The binder covers a mostly helical surface of a DUF86 domain-containing protein, where a stretch of nonpolar side chains runs between charged residues and a group of aromatic rings. It is a 75-residue minibinder with three helices. All structures and outcomes here are computed predictions, and none comes from an experiment.

Target sequence: MTRDAAVLLDDILESIEKIEEYARGANERDFKSDGLMQDAILRRLELIGEAVKSIPEKTRSENPRVPWREIAGLRDVLIHAYFGVEPERVWKVVKRDLPALKREATRLRDSLKKR

Starting binder: GIEELLEKYTKELRKILVKFLSSPKGDGIFGLRLLGLDPPEKPLPIEEIEEKVDKWLEENRESIKKYLEELVKAQ

Modelled complex:
Amino acid sequence: MTRDAAVLLDDILESIEKIEEYARGANERDFKSDGLMQDAILRRLELIGEAVKSIPEKTRSENPRVPWREIAGLRDVLIHAYFGVEPERVWKVVKRDLPALKREATRLRDSLKKR
Amino acid sequence: GIEELLEKYTKELRKILVKFLSSPKGDGIFGLRLLGLDPPEKPLPIEEIEEKVDKWLEENRESIKKYLEELVKAQ
């Protein structure tokens, strides 16, 4: 298994797990009123986007179940359009979109581990 | 000046948003969702996409300007 792909998937999964930890026991209202939680989750989303950009194209093309294209540009938005990022929309991405990424990234990580 | 910076920044941001919103494969959809620019379920003509992006940029013009003013002021 290639060190770079496996390491980057571990980074992605760690960031998702931290987001889940930060959000544990919180509802949307709690999240919207907690600037520290917001900043922590946004930082983890940025790290996910950075890691995805670093995964080799060959790995991405061989594993199309991971939503690579959907994640593309996440870092760009968080860096270049931070002013337009609203907490309720962050909460929806966390609750609606991250579970699929976690599932597919886990599957790929485990597959690379068995090689 | 601030207005020149605003125009340059908005021009570059427009390119990014049009690129992602016009993608038939859903490139960048997570980032678009953070901004409230959900792609339509069905592809739109490029003219309609550009209008949607331009409307969003106009709605956020004051927020962009305030953001840029704070960046300049912090220097």

Binder helix 2 lies along target residues including Glu70, Val77 and Val93, the loop before it meets target Arg69, and helices 1 and 3 gather around target Phe83. Each design is compared with the parent sequence, meaning the best one so far, and all substitutions are in the binder.

## Design 1: Phe30→Trp + Leu35→Ile

In helix 2, Phe30 touches target Glu70, Ile71 and Asp97, while Leu35 covers target Val77, Ala81, Gly84 and Val85. The predicted call is better, and both substitutions are carried forward.

Trp30 keeps the old contacts and also reaches target Leu74, Val93, Leu98 and Leu101, whereas Ile35 has the same neighbors as leucine. The larger ring probably buries more nonpolar surface, though neither substitution is tested alone.

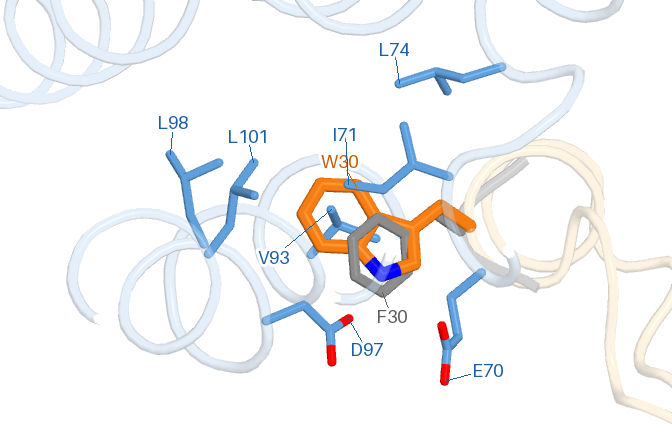
Phe30→Trp, with the old side chain in gray, the new one in orange, and target residues including Leu74, Val93 and Leu98 in blue. Only one of the repeated predictions is pictured each time, with dashes for its possible hydrogen bonds; the discussion ignores those that don't recur across predictions.

## Design 2: Ile29→Lys + Leu34→Lys

Two changes are made to helix 2, where Ile29 rests on target Glu70 and Leu34 sits against target Leu78, Val90 and Val93. The computed outcome for binding is a steep decline, so the parent sequence stays.

The variant cannot be placed reliably on the target. Pushing a charge into the nonpolar site of Leu34 is a plausible cause, but the two effects are not separated.

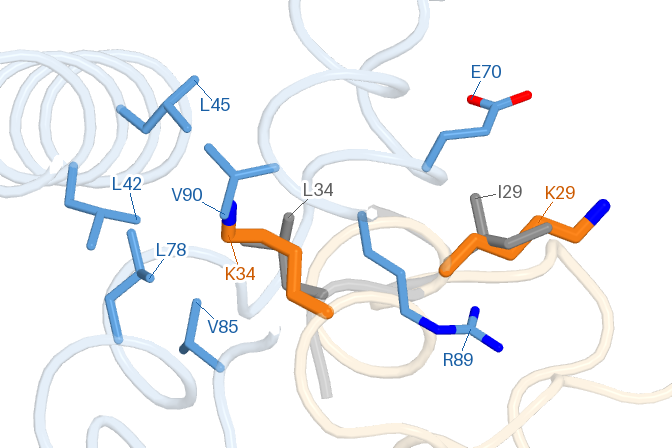
Ile29→Lys + Leu34→Lys laid onto the parent's pose, near target Glu70, Leu78 and Val90.

## Design 3: Arg33→His + Asp38→Ser

Arg33 in helix 2 forms a salt bridge with target Asp97 and a backbone hydrogen bond to target Arg89, which also pairs with binder loop residue Asp38. The variant is expected to bind about as well as the parent sequence, which is kept.

His33 only grazes target Arg89, and Ser38 has no lasting contact. Both salt bridges seem dispensable, perhaps because water competes well for these charges.

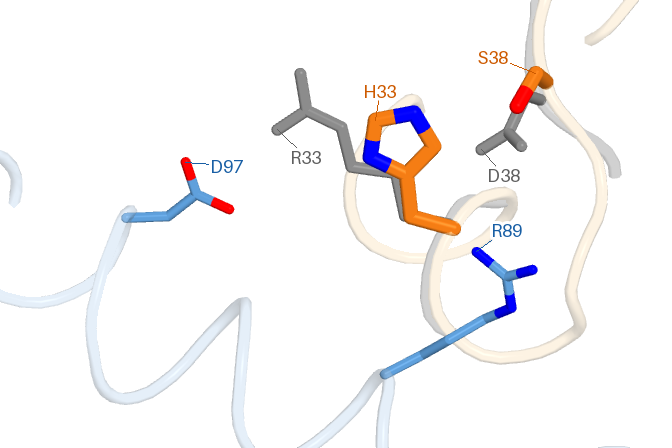
Arg33→His + Asp38→Ser beside target Arg89 and Asp97.

## Design 4: Asp27→Glu + Arg33→Pro

Loop residue Asp27 forms a salt bridge with target Arg69, and Arg33 contacts target Asp97 and Arg89. Together the substitutions reduce predicted affinity and are dropped.

Glu27 just brushes target Arg69 and Gly73, and Pro33 retains only the backbone bond to Arg89. Binder Ile29 loses its backbone bond to target Glu70, and Leu34 loses target Val93. Proline may distort helix 2, although Glu27 could contribute.

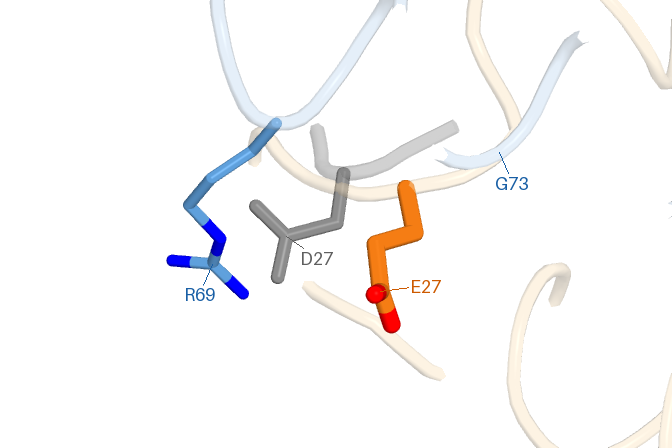
Asp27→Glu beside target Arg69 and Gly73.

## Design 5: Ile29→Arg

Ile29, at the start of helix 2, lies against target Glu70 and shares a backbone hydrogen bond with it. Against this target, arginine is modelled as strongly favorable, and it joins the parent sequence.

Arg29 keeps both interactions and adds a salt bridge to Glu70. Binder Phe20 also gains target Asp76 and Val77, while Trp30 loses target Leu101. Giving the acidic side chain a positive partner likely explains much of the gain.

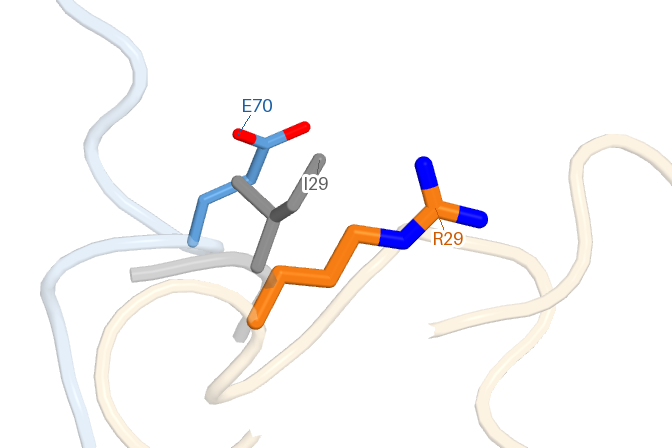
Ile29→Arg next to target Glu70.

## Design 6: Gly26→Ala + Arg33→Glu

Loop residue Gly26 skims target Arg69 and Glu70, and Arg33 makes its backbone bond to target Arg89. The predicted consequence is weakened binding, so neither substitution is kept.

Ala26 makes no steady contact. Glu33 keeps the backbone bond and pairs with target Arg96, but sits near the negative target Asp97. Binder Arg29 now pairs with Asp97 while approaching the positive Arg96. Like-charge repulsion may be the cost, though alanine could also strain the loop.

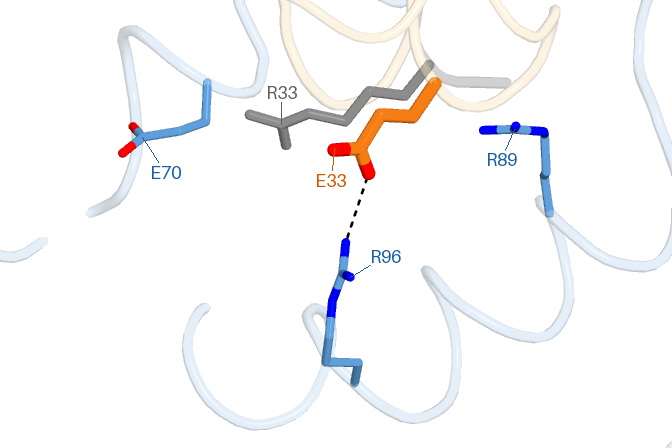
Arg33→Glu with target Glu70, Arg89 and Arg96.

## Design 7: Tyr67→Ile

Tyr67 in helix 3 lightly touches target Ile79 and Phe83. The variant is predicted to bind less avidly than the parent sequence and is set aside.

Ile67 settles against target Tyr82 and Phe83. Elsewhere some contacts are gained, but binder Ile16 loses target His80, and Phe20 loses target Asp76 and Val77. This mixed picture does not clearly explain the decline.

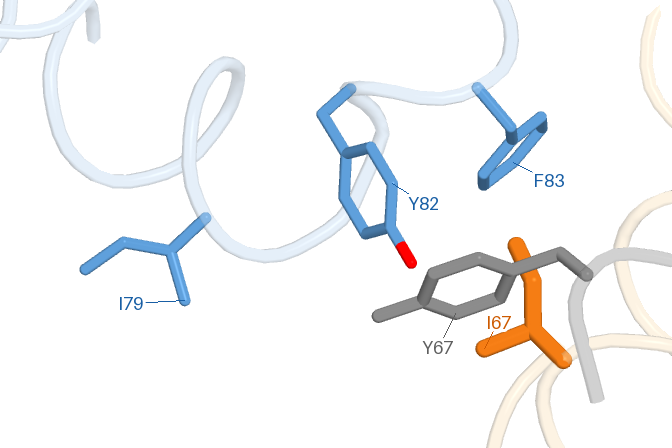
Tyr67→Ile near target Ile79, Tyr82 and Phe83.

## Design 8: Gly31→Trp + Asn60→Phe

Gly31 in helix 2 is in faint contact with target Leu74 and Val77, and Asn60 in helix 3 leans on target Phe83. The substitutions sharply reduce computed affinity, and both are discarded.

No dependable bound arrangement emerges. Glycine probably lets helix 2 approach the target closely, leaving no room for tryptophan, but Phe60 may share the blame.

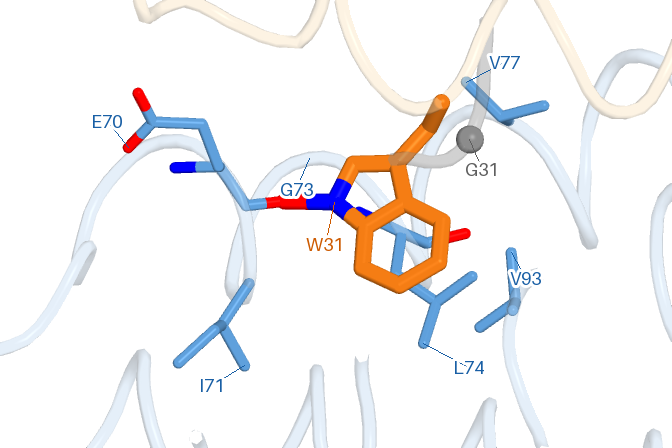
Gly31→Trp among target residues including Gly73, Leu74 and Val77.

## Design 9: Asp27→Trp

Asp27 pairs with target Arg69 from the loop before helix 2. Tryptophan here is predicted to be unfavorable, and aspartate stays.

Trp27 lies against target Arg69 and Ala72, but its binder neighbors lose contacts: Lys25 with Arg69, Gly28 with the backbone of Ala72, and Arg29 its salt bridge to target Glu70. The bulky ring seems to unsettle the loop.

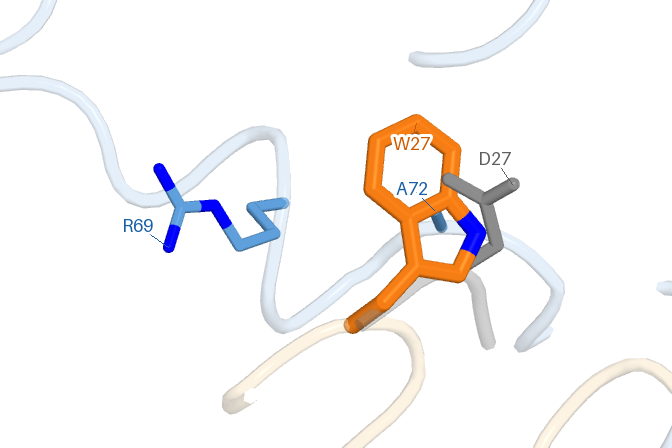
Asp27→Trp beside target Arg69 and Ala72.

## Design 10: Ile64→Met

Ile64 in helix 3 is one of the side chains surrounding target Phe83. The modelled consequence is strengthened binding, and Met64 is carried forward.

Met64 still touches Phe83, and binder Trp56 now reaches target Gly84. A flexible, unbranched side chain may let helix 3 fit more closely around the ring.

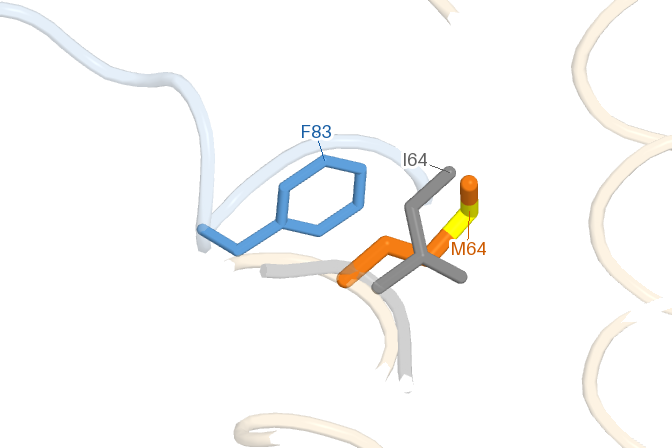
Ile64→Met against target Phe83.

## Design 11: Tyr67→Phe

In the current parent sequence, Tyr67 rests on target Phe83. The predicted call is no difference, so tyrosine remains.

Phe67 makes the same contact, suggesting that the hydroxyl adds little. Since isoleucine fared worse, the aromatic ring is probably the useful part.

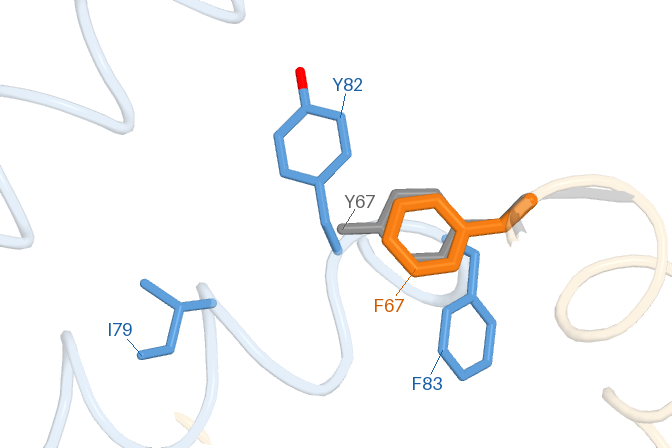
Tyr67→Phe with target Ile79, Tyr82 and Phe83.

## Design 12: Leu13→Tyr

A change is made to helix 1, where Leu13 contacts target His80 and Phe83. The expected outcome for binding is a decline, and leucine is retained.

Tyr13 hydrogen-bonds to the backbone of target Val77 and touches His80 and Ala81, but no longer meets Phe83. The new bond apparently does not make up for the lost nonpolar fit.

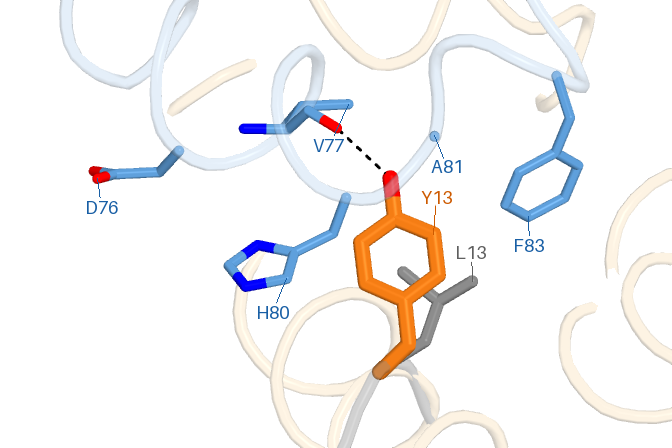
Leu13→Tyr near target Val77, His80, Ala81 and Phe83.

## Design 13: Asp27→Glu + Leu34→Ile

Asp27 pairs with target Arg69, while Leu34 touches target Leu78, Val90 and Val93 and shares a backbone bond with Glu86. The variant is predicted to bind about as well as the parent sequence and is not adopted.

Ile34 keeps those contacts and adds target Val85, while Glu27 gives up the salt bridge. Unless the effects cancel, both are tolerated, which points toward proline as the problem in design 4.

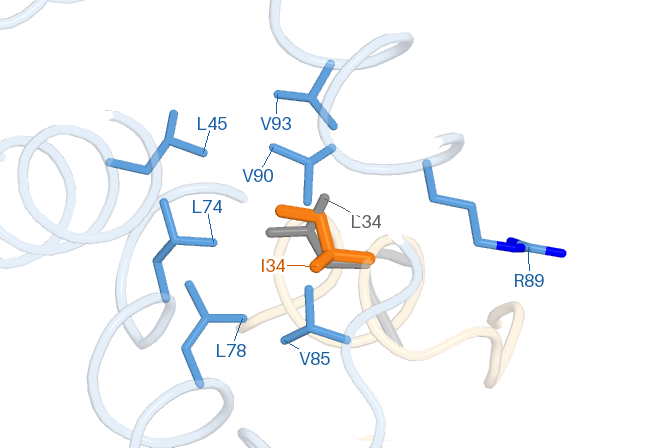
Leu34→Ile among target Leu78, Val85, Val90 and Val93.

## Design 14: Asp38→Met

Asp38, in the loop after helix 2, forms a salt bridge with target Arg89. The substitution is neutral for predicted affinity, leaving the parent sequence unchanged.

Met38 hardly reaches Arg89, and binder Arg33 loses its backbone bond to that residue. As in design 3, this edge of the interface appears to contribute little.

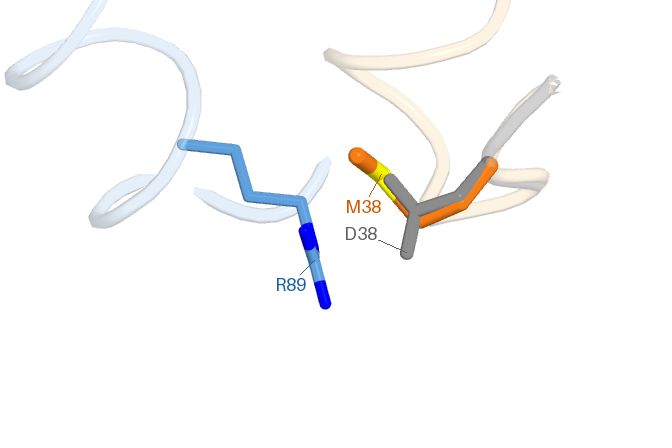
Asp38→Met beside target Arg89.

## Design 15: Tyr9→His

Tyr9 in helix 1 lies against target His80 and hydrogen-bonds to its backbone. Histidine is computed to be favorable and enters the parent sequence.

His9 makes the same interactions, so the contacts do not explain the gain. The shorter side chain might form the bond with better geometry.

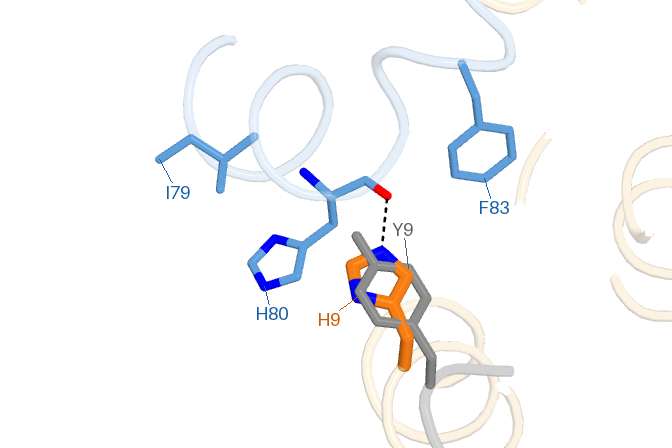
Tyr9→His near target Ile79, His80 and Phe83.

## Design 16: Leu34→Ser

Leu34 occupies the nonpolar site formed by target Leu78, Val90 and Val93. The expected consequence is weakened binding, so leucine stays.

Ser34 keeps only the backbone bond to target Glu86. Binder Arg29 also loses its salt bridge, and Arg33 its backbone bond. With isoleucine tolerated, the site seems to need hydrophobic bulk that serine cannot supply.

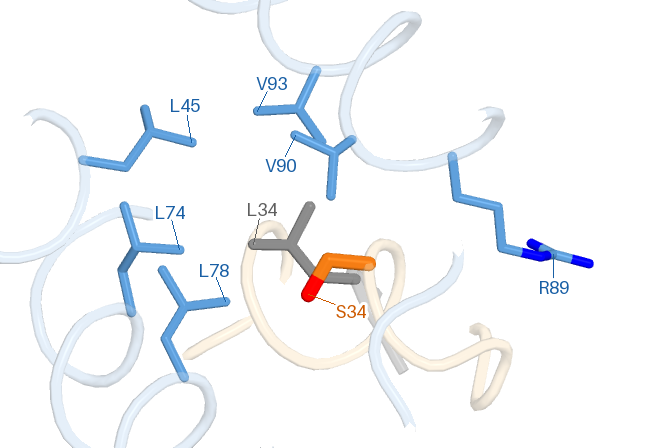
Leu34→Ser facing target Leu78, Val90 and Val93.

## Design 17: Ile35→Thr

Ile35 in helix 2 covers target Val77, Ala81, Gly84 and Val85. The predicted call is far worse, and threonine is rejected.

Thr35 makes only glancing contact with this patch. It is branched like isoleucine but smaller and polar, so it probably leaves a gap and puts a hydroxyl in nonpolar surroundings.

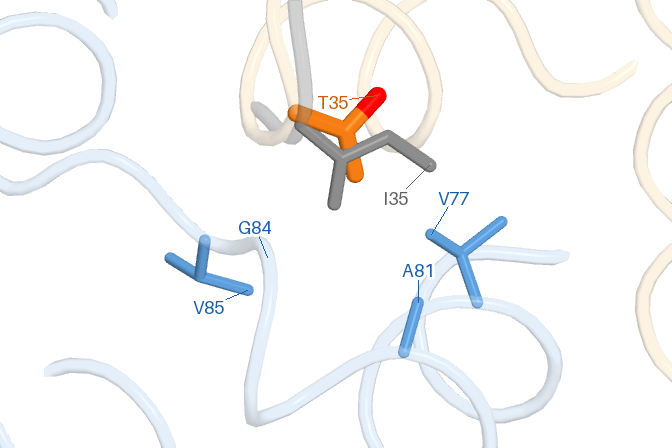
Ile35→Thr with target Val77, Ala81, Gly84 and Val85.

## Design 18: His9→Arg

A change is made at His9, which touches target His80 and bonds to its backbone. The modelled outcome for binding is a decline, and histidine is kept.

Arg9 finds no stable partner. Farther away, binder Gly28 loses its backbone bond to target Ala72, and Arg29 its salt bridge to target Glu70. A ring that can donate a hydrogen bond appears to suit this spot better than a long, flexible cation.

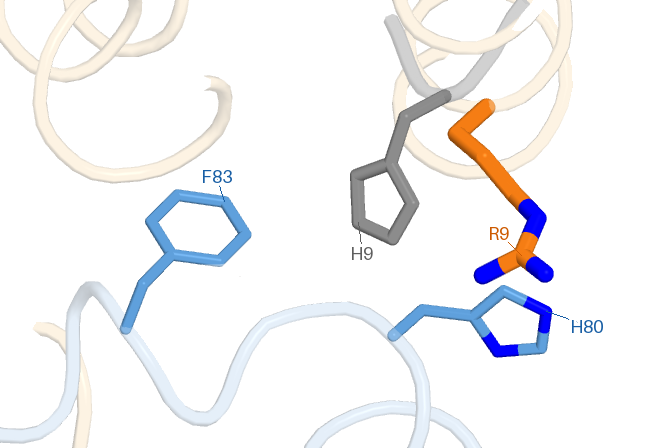
His9→Arg near target His80 and Phe83.

## The best design and what the target wants

Design 15 is the best overall and is predicted to bind far better than the start. It carries Tyr9→His + Ile29→Arg + Phe30→Trp + Leu35→Ile + Ile64→Met.

Final binder: GIEELLEKHTKELRKILVKFLSSPKGDGRWGLRLIGLDPPEKPLPIEEIEEKVDKWLEENRESMKKYLEELVKAQ

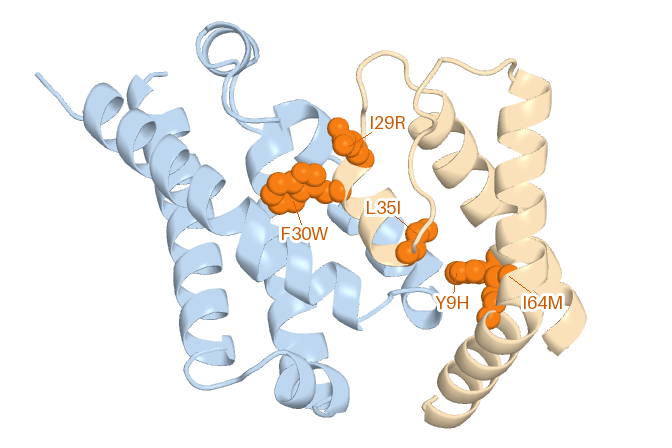
The whole final complex, with the target in pale blue, the binder in pale orange, and side chains that differ from the start as orange spheres.

The predictions favor a hydrophobic face on binder helix 2, with leucine or isoleucine at 34 and the jointly introduced Trp30 and Ile35. Next to it they favor Arg29 opposite target Glu70, in a pose that keeps the backbone bonds of binder residues 28 to 30. Around target His80 and Phe83, they prefer binder His9, Leu13, Met64 and an aromatic ring at 67. The salt bridges from binder positions 27, 33 and 38 look replaceable.

The predictions disfavor polar side chains at 34 and 35, bulky rings at 13 and 27, and arginine at 9. On the weaker evidence of paired substitutions, they also argue against a large residue at 31 and against proline or a negative charge at 33.